Editing a minibinder against Grainyhead-like protein 1 homolog

The target is Grainyhead-like protein 1 homolog.

Target sequence: MKRMACVAEEDICVPQPKKPKVDLQRRVLLYVRKECDEVFDALMLRSPTLNALTEAISEKYALPIDKKARVYQKSKKGVLVNMDDNMIQHYSNEDTFILAVESSAESFRVTLSEI

Starting binder: SRRRNVEYMLSFWEREVRFFRSLYEEEGGWSPEAVRILRELERLVEEAKREESDERKREIVFEMMRLVDELERRLANQ

Predicted starting complex, target first:
Amino acid sequence: MKRMACVAEEDICVPQPKKPKVDLQRRVLLYVRKECDEVFDALMLRSPTLNALTEAISEKYALPIDKKARVYQKSKKGVLVNMDDNMIQHYSNEDTFILAVESSAESFRVTLSEI
Amino acid sequence: SRRRNVEYMLSFWEREVRFFRSLYEEEGGWSPEAVRILRELERLVEEAKREESDERKREIVFEMMRLVDELERRLANQ
Repeated sequence: MKRMACVAEEDICVPQPKKPKVDLQRRVLLYVRKECDEVFDALMLRSPTLNALTEAISEKYALPIDKKARVYQKSKKGVLVNMDDNMIQHYSNEDTFILAVESSAESFRVTLSEI
Repeated sequence: SRRRNVEYMLSFWEREVRFFRSLYEEEGGWSPEAVRILRELERLVEEAKREESDERKREIVFEMMRLVDELERRLANQ
């Protein structure tokens, strides 16, 4: 565990409110497919974090990992929500999404749509 | 297909197990229980290679996932 406990944003160093208490040892298996695909592919996250999600997507689809990624989840009702580590912590193995990746020169946009 | 996903998962977990073997060789000092888990993971990788049934391969994958989670918990606590 790192000793970066007191690198808080402001002048006040409080016990790590920004340090997520994520079980970094828990891998997550998802199934994803693109809208145009018929069959889902396995996508393995090394941890339940946004960084691990983007790394897995980049590796599977050969995207530049140095680009900025903006990641969203789309609910069954069509509501687009910013993705964060807290949302991913609640994923279960074999959770299933439709994956959309939109790439530009400076960034890529990832949307995981609930089915 | 299920076969393609099983093969992807097995490849992923084989790389994970190799990482833990290397970590153990570089650092040492693991509890006897952690070493037993590593050895079991290595055995499961070889068993999966010999397995012909995709369903049985998938069962091995989920067992490896469980054991890796346990291994990491033990390493974090020692």

Every structure and binding outcome here comes from a model, and none has been measured.

Under Y8R, in the binder's first helix, predicted affinity moves downward. Y8 lies against the target's A42, L43, M44 and K60 and hydrogen bonds to the M44 backbone. With arginine the model cannot place the binder reliably. A largely nonpolar strand beside a lysine probably suits an aromatic ring better than a positive charge. The starting design remains the parent.

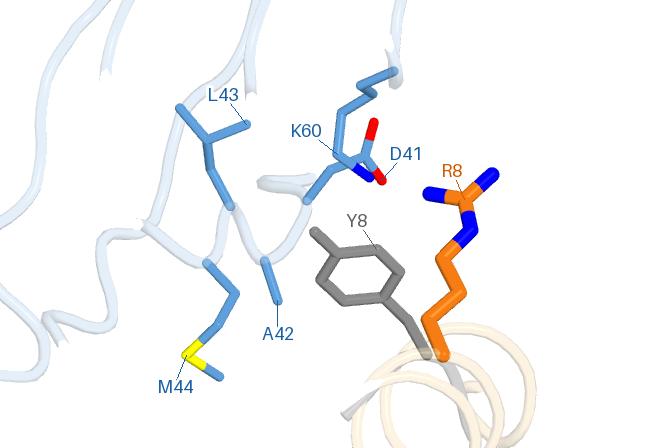
Y8R overlaid on the earlier pose near target D41, A42, L43, M44 and K60, with the old side chain gray, the new one orange and target residues blue. These views use one predicted model apiece and draw its polar contacts as dashes; the text counts only contacts that most of the models share.

It would seem that D69N, in the third helix, leaves predicted affinity much higher. D69 only grazes the target's R26, and N69 makes no consistent contact in this model. Elsewhere, binder F19 and L23 settle against target V22. Removing a negative charge may help the binder seat itself, but the local contacts don't explain so large a gain. This variant becomes the parent.

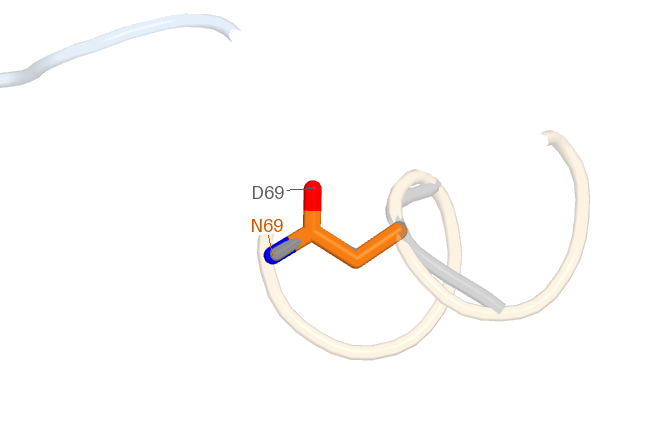
D69N, with the old binder overlaid on the new pose and no target residue close enough to draw.

Carrying M9Y and E27N, both in the first helix, the binder is expected to attach much less firmly. In the parent, binder M9 rests on target L29 and A42, while binder E27 has no lasting contact. The variant has no dependable docking position. Crowding by the rigid tyrosine is a reasonable suspicion, though the edits are not tested separately. Neither is kept.

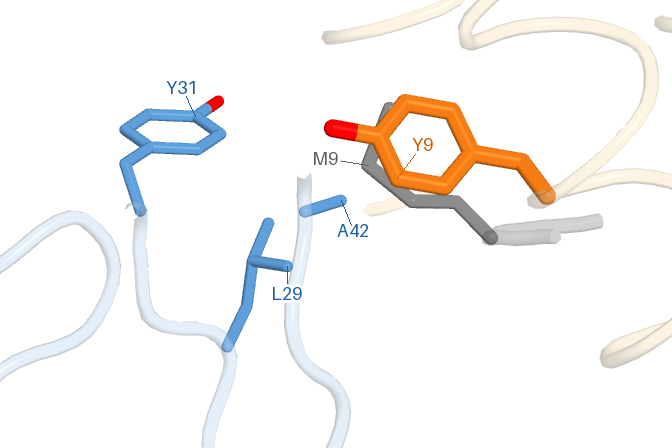
M9Y with target L29, Y31 and A42.

As a variant of the parent, F20Y is a weaker binder in the prediction. F20, in the first helix, only brushes target R27, and the added hydroxyl hydrogen bonds to it. The binder also moves, with its R15 pairing with target E59 while its F19 and L23 leave target V22. The new hydrogen bond apparently does not pay for the rearrangement, so F20 stays.

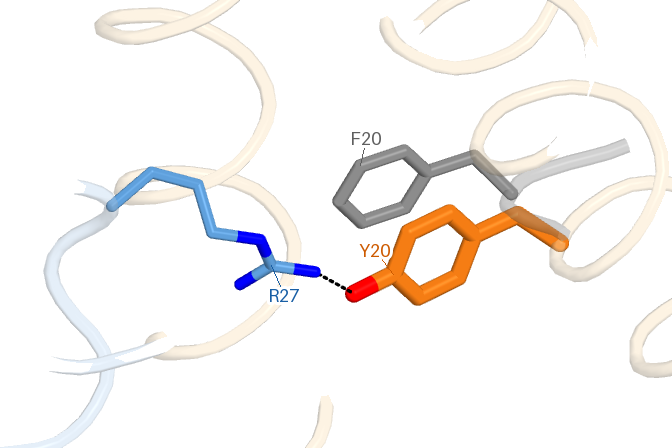
F20Y beside target R27.

Under E26T, in the first helix, computed affinity hardly moves. Neither glutamate nor threonine holds on to the target here. Binder F19 and L23 lose touch with target V22 again, this time at no clear cost, which warns against blaming that loss for other results. The parent is unchanged.

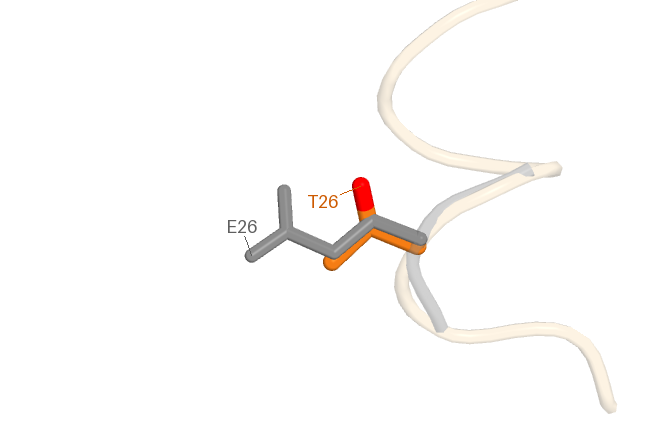
E26T, with the old binder overlaid on the new pose and no target residue within drawing range.

F62L, in the third helix, appears to leave modelled affinity lower. F62 spans the target's strand residue L29 and loop residue E94, whereas leucine reaches only E94. The binder repositions, its M65 takes up contact with L29, and the contacts with target V22 disappear. The broad ring probably covers this surface better than leucine can, and F62 is retained.

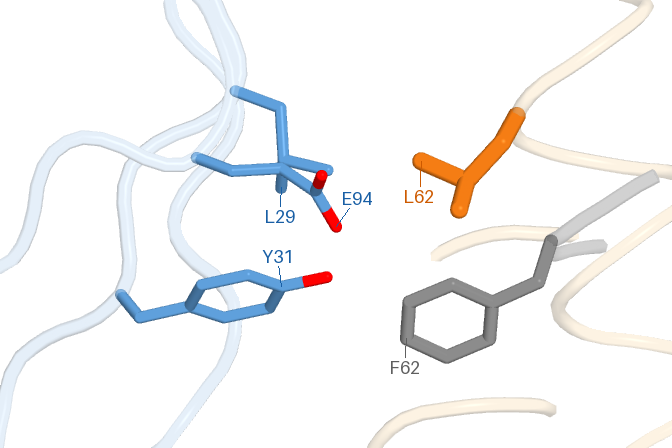
F62L with target L29, Y31 and E94.

Carrying N5E in the first helix and A76V in the third, the binder is predicted to attach less firmly. N5 hydrogen bonds to the backbone of target F40 and A42. Glutamate keeps the A42 bond and forms a salt bridge with target K60, but loses the F40 bond and brings a negative charge near target D41. Either residue at binder position 76 only skims target L24. Binder Y8 and M9 also lose some packing. N5E looks the likelier cause, though it is not isolated, and both edits are dropped.

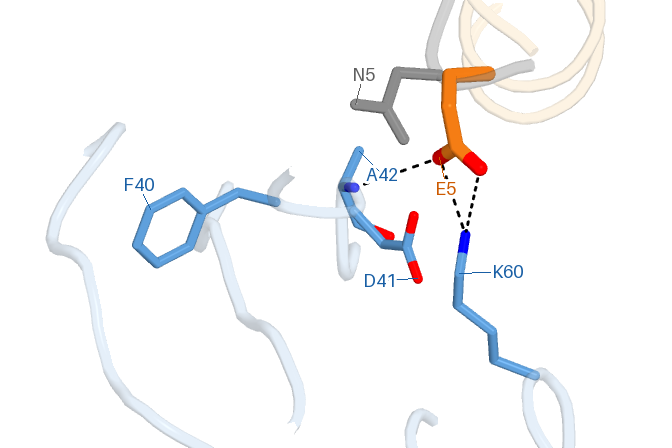
N5E among target F40, D41, A42 and K60.

The variant with F20W and E26W is a weaker predicted binder than the parent. W20 makes only glancing contact with target R27, as F20 does, and position 26 stays unengaged. The binder sits differently, with its F12 leaving R27 and its M65 arriving there. The extra bulk buys no direct packing, and the loss cannot be assigned to either tryptophan. The parent stands.

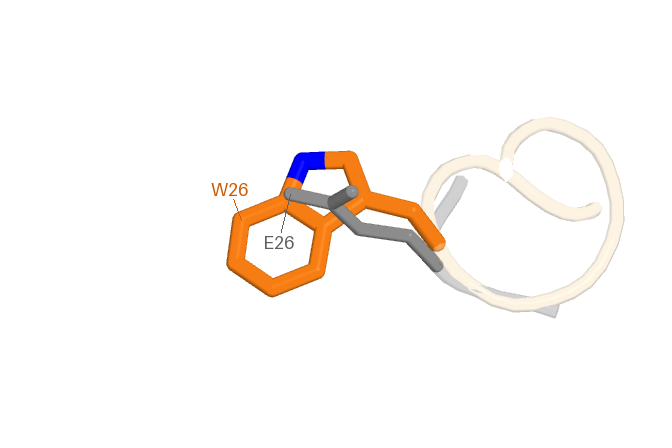
E26W, with the old binder overlaid on the new pose and no target residue near enough to show.

Under E26D, predicted affinity stays about level. The shorter acid, like the glutamate, finds no regular partner on the target. Binder M65 and E72 pick up target L29 and Q25 respectively, while the contacts with target V22 fade. Together with E26T, this suggests position 26 contributes little. The edit is not carried forward.

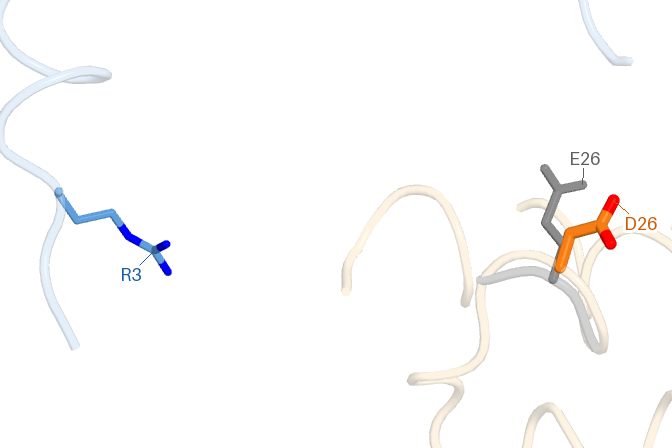
E26D with target R3.

It would seem that L23Q, in the first helix, leaves computed affinity roughly where it was. Leucine leans on target V22, and the polar glutamine gives that up, as does neighboring binder F19. Binder V68 and E72 gain contact with target R27 and Q25 respectively. The V22 contact looks dispensable in this parent, though L23 stays.

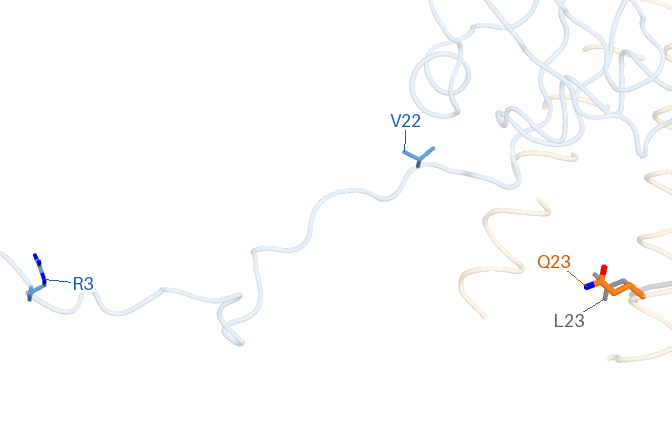
L23Q with target R3 and V22.

Carrying F19E, in the first helix, the binder is expected to attach more firmly. Phenylalanine rests on target V22, while glutamate forms a salt bridge with the target's loop residue R46. Binder R15 also pairs with target E59, and binder L23 leaves V22. The likely explanation is that a dispensable hydrophobic contact has been traded for a well-placed charge. This is the new parent.

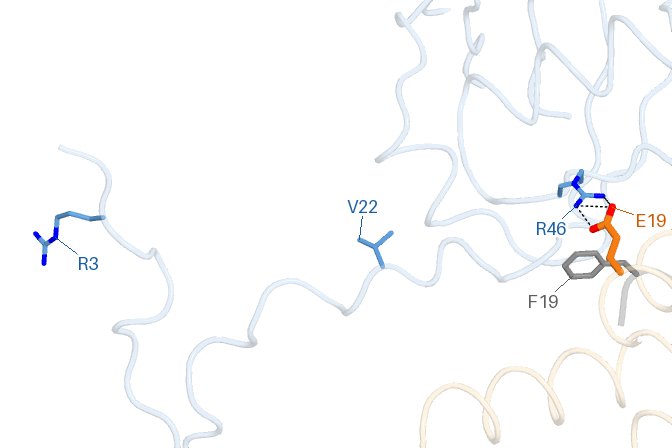
F19E with target R3, V22 and R46.

As a variant of that parent, E16L is a far weaker binder in the model. E16, in the first helix, forms salt bridges with target R27 and R46. With leucine, no trustworthy complex emerges. A hydrocarbon side chain cannot balance those arginines, which probably explains the size of the drop. E16 is kept.

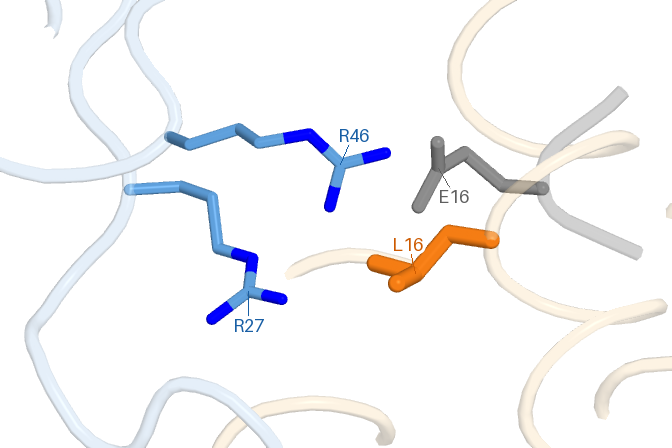
E16L with target R27 and R46.

Under R58Q and E72A, both in the third helix, predicted affinity moves sharply upward. R58 hydrogen bonds to target Y31 and pairs with target E94, while Q58 has no persistent contact. E72 touches target Q25 and pairs with target R27, while A72 sits against target L24. Binder F20 now packs against target V22 and R27, and binder L23 returns to V22. Perhaps the small alanine lets this loop lie closer, but the credit belongs to the pair. Both edits go into the parent, despite the lost salt bridges.

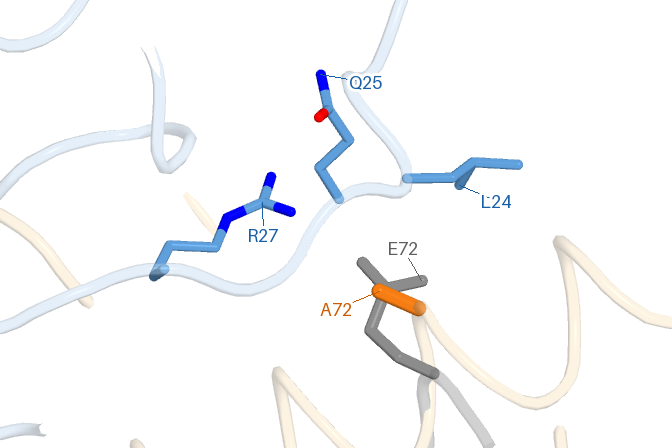
E72A with target L24, Q25 and R27.

Y8V together with F20Y seems to leave modelled affinity much lower. Valine makes only faint contact with target A42, giving up tyrosine's packing along A42, L43 and M44 and its bond to the M44 backbone. Y20 hydrogen bonds to target R27 and the D23 backbone but leaves V22, and binder A76 loses target L24. F20Y was already unfavorable in an earlier parent, so both edits may contribute. Neither is adopted.

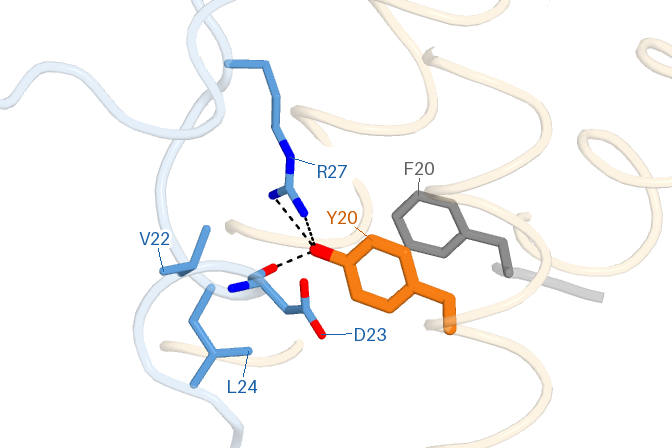
F20Y with target V22, D23, L24 and R27.

Carrying E16K, the binder is predicted to attach far less firmly. Lysine puts a positive charge where glutamate pairs with target R27 and R46, and the model finds no convincing placement. Repulsion may add to the damage, but since neutral leucine also fares very poorly, losing the acid is probably enough. The parent keeps E16.

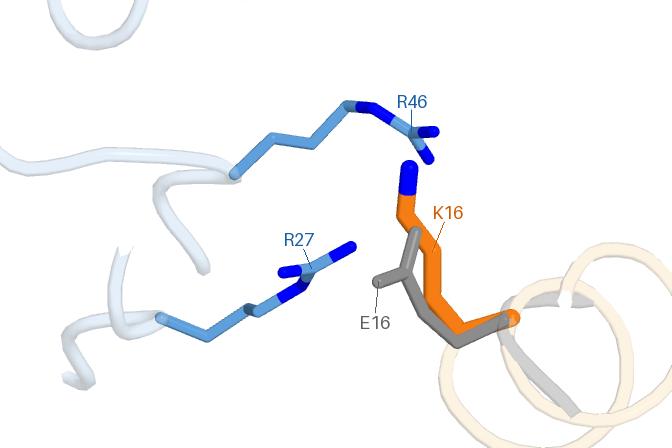
E16K overlaid on the earlier pose, with target R27 and R46.

The M9F variant is a weaker binder than the parent in the prediction. Methionine and phenylalanine both contact target L29, A42 and M44, so the contacts alone don't explain it. A flexible chain may fit this strand surface better than a rigid ring, which would also agree with the variant containing M9Y. M9 stays.

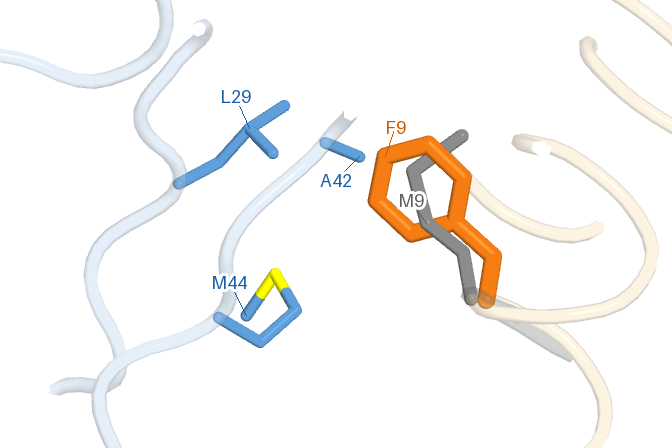
M9F with target L29, A42 and M44.

Under F20I, computed affinity moves downward. F20 now lies against target V22 and R27, and isoleucine touches L24 instead. Binder V68 and N69 lose R27, and binder A76 loses L24, although binder L71 and L75 gain contacts with that loop. Given the tyrosine and tryptophan variants, this position seems to want phenylalanine's particular size and shape. The edit is discarded.

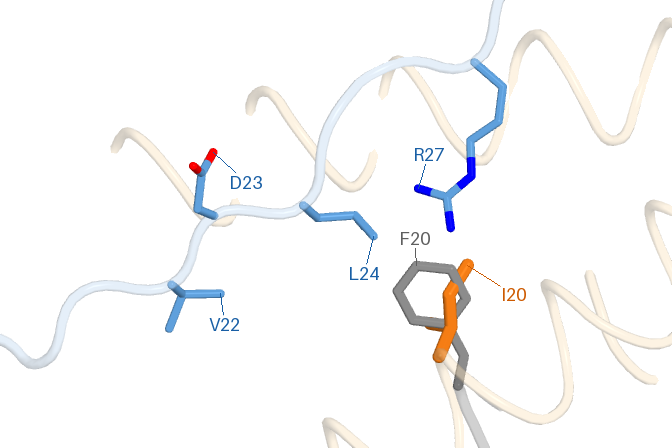
F20I with target V22, D23, L24 and R27.

It would seem that A72V leaves predicted affinity about where it was. Valine meets target L24 just as alanine does, while binder F20 and V68 lose target R27 and binder A76 loses L24. A slightly larger nonpolar group appears to be tolerated without adding anything. The parent keeps A72.

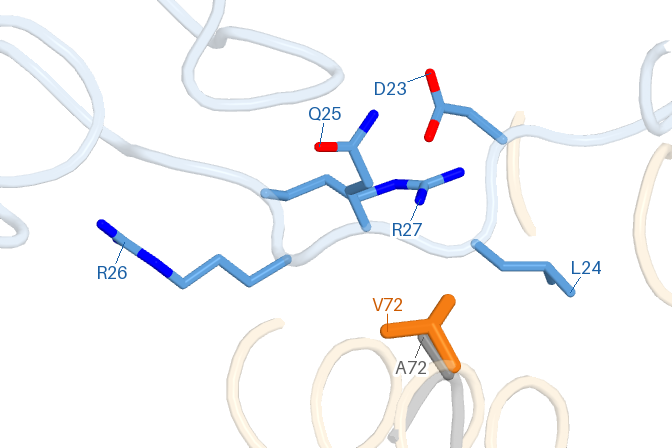
A72V with target D23, L24, Q25, R26 and R27.

Carrying R73N, in the third helix, the binder is expected to attach about as firmly as before. Arginine and asparagine both make only marginal contact with target L24, and nothing else at the interface changes. The charge here seems to matter little, and the parent is retained.

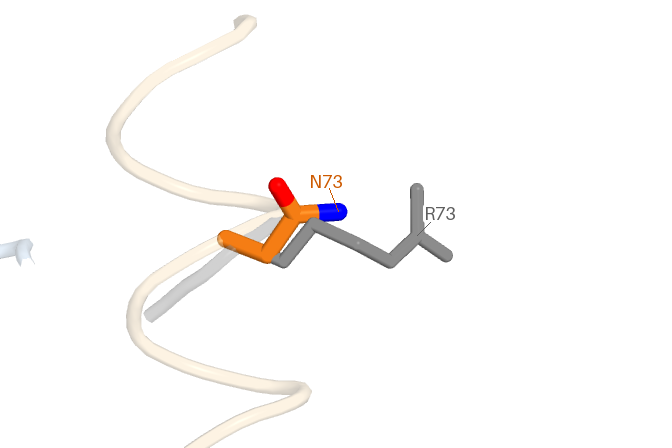
R73N, with no target residue close enough to draw.

The best design overall carries F19E, R58Q, D69N and E72A. It is predicted to bind far better than the start, and its interface is modelled with confidence. In this complex binder N69 does engage, lying against target R26 and R27 and hydrogen bonding to the R27 backbone.

Final binder: SRRRNVEYMLSFWEREVREFRSLYEEEGGWSPEAVRILRELERLVEEAKREESDERKQEIVFEMMRLVNELARRLANQ

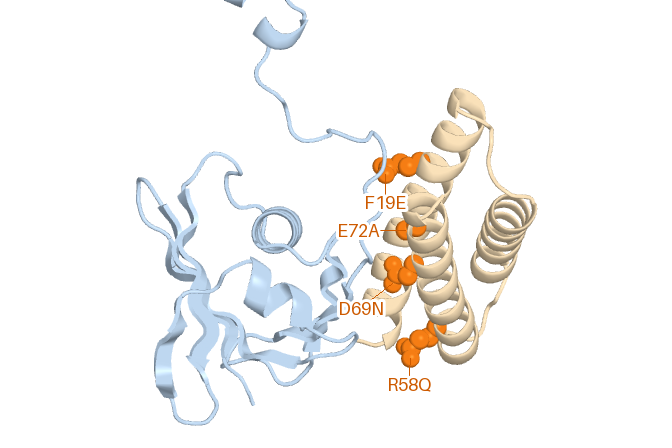
The whole final complex, with the target pale blue, the binder pale orange and side chains that differ from the start as orange spheres.

The predictions favor a first helix that offers acids to the target's arginines. Binder E16, between target R27 and R46, is especially sensitive, and binder E19 adds useful pairing with R46. Along the target strand from F40 to M44, they favor tyrosine at binder position 8, flexible methionine at 9 and, less certainly, asparagine at 5 for backbone hydrogen bonds. Binder R4 pairs with target D41, and binder F12 and W13 cover target R27 and M44, though these positions are untested.

Phenylalanine is preferred at binder position 20, against target V22 and R27, and at 62, across target L29 and E94. The third helix does best with neutral asparagine at 69 and with glutamine at 58 combined with a small nonpolar residue at 72, facing target L24. Binder positions 23, 26 and 73 tolerate the polar replacements tried.

The predictions argue against removing the acid at binder position 16, shrinking or charging position 8, putting a ring at 9, or replacing either of those phenylalanines. They also caution against adding hydrogen bonds or salt bridges for their own sake, since several variants gain one and still come out weaker in the model.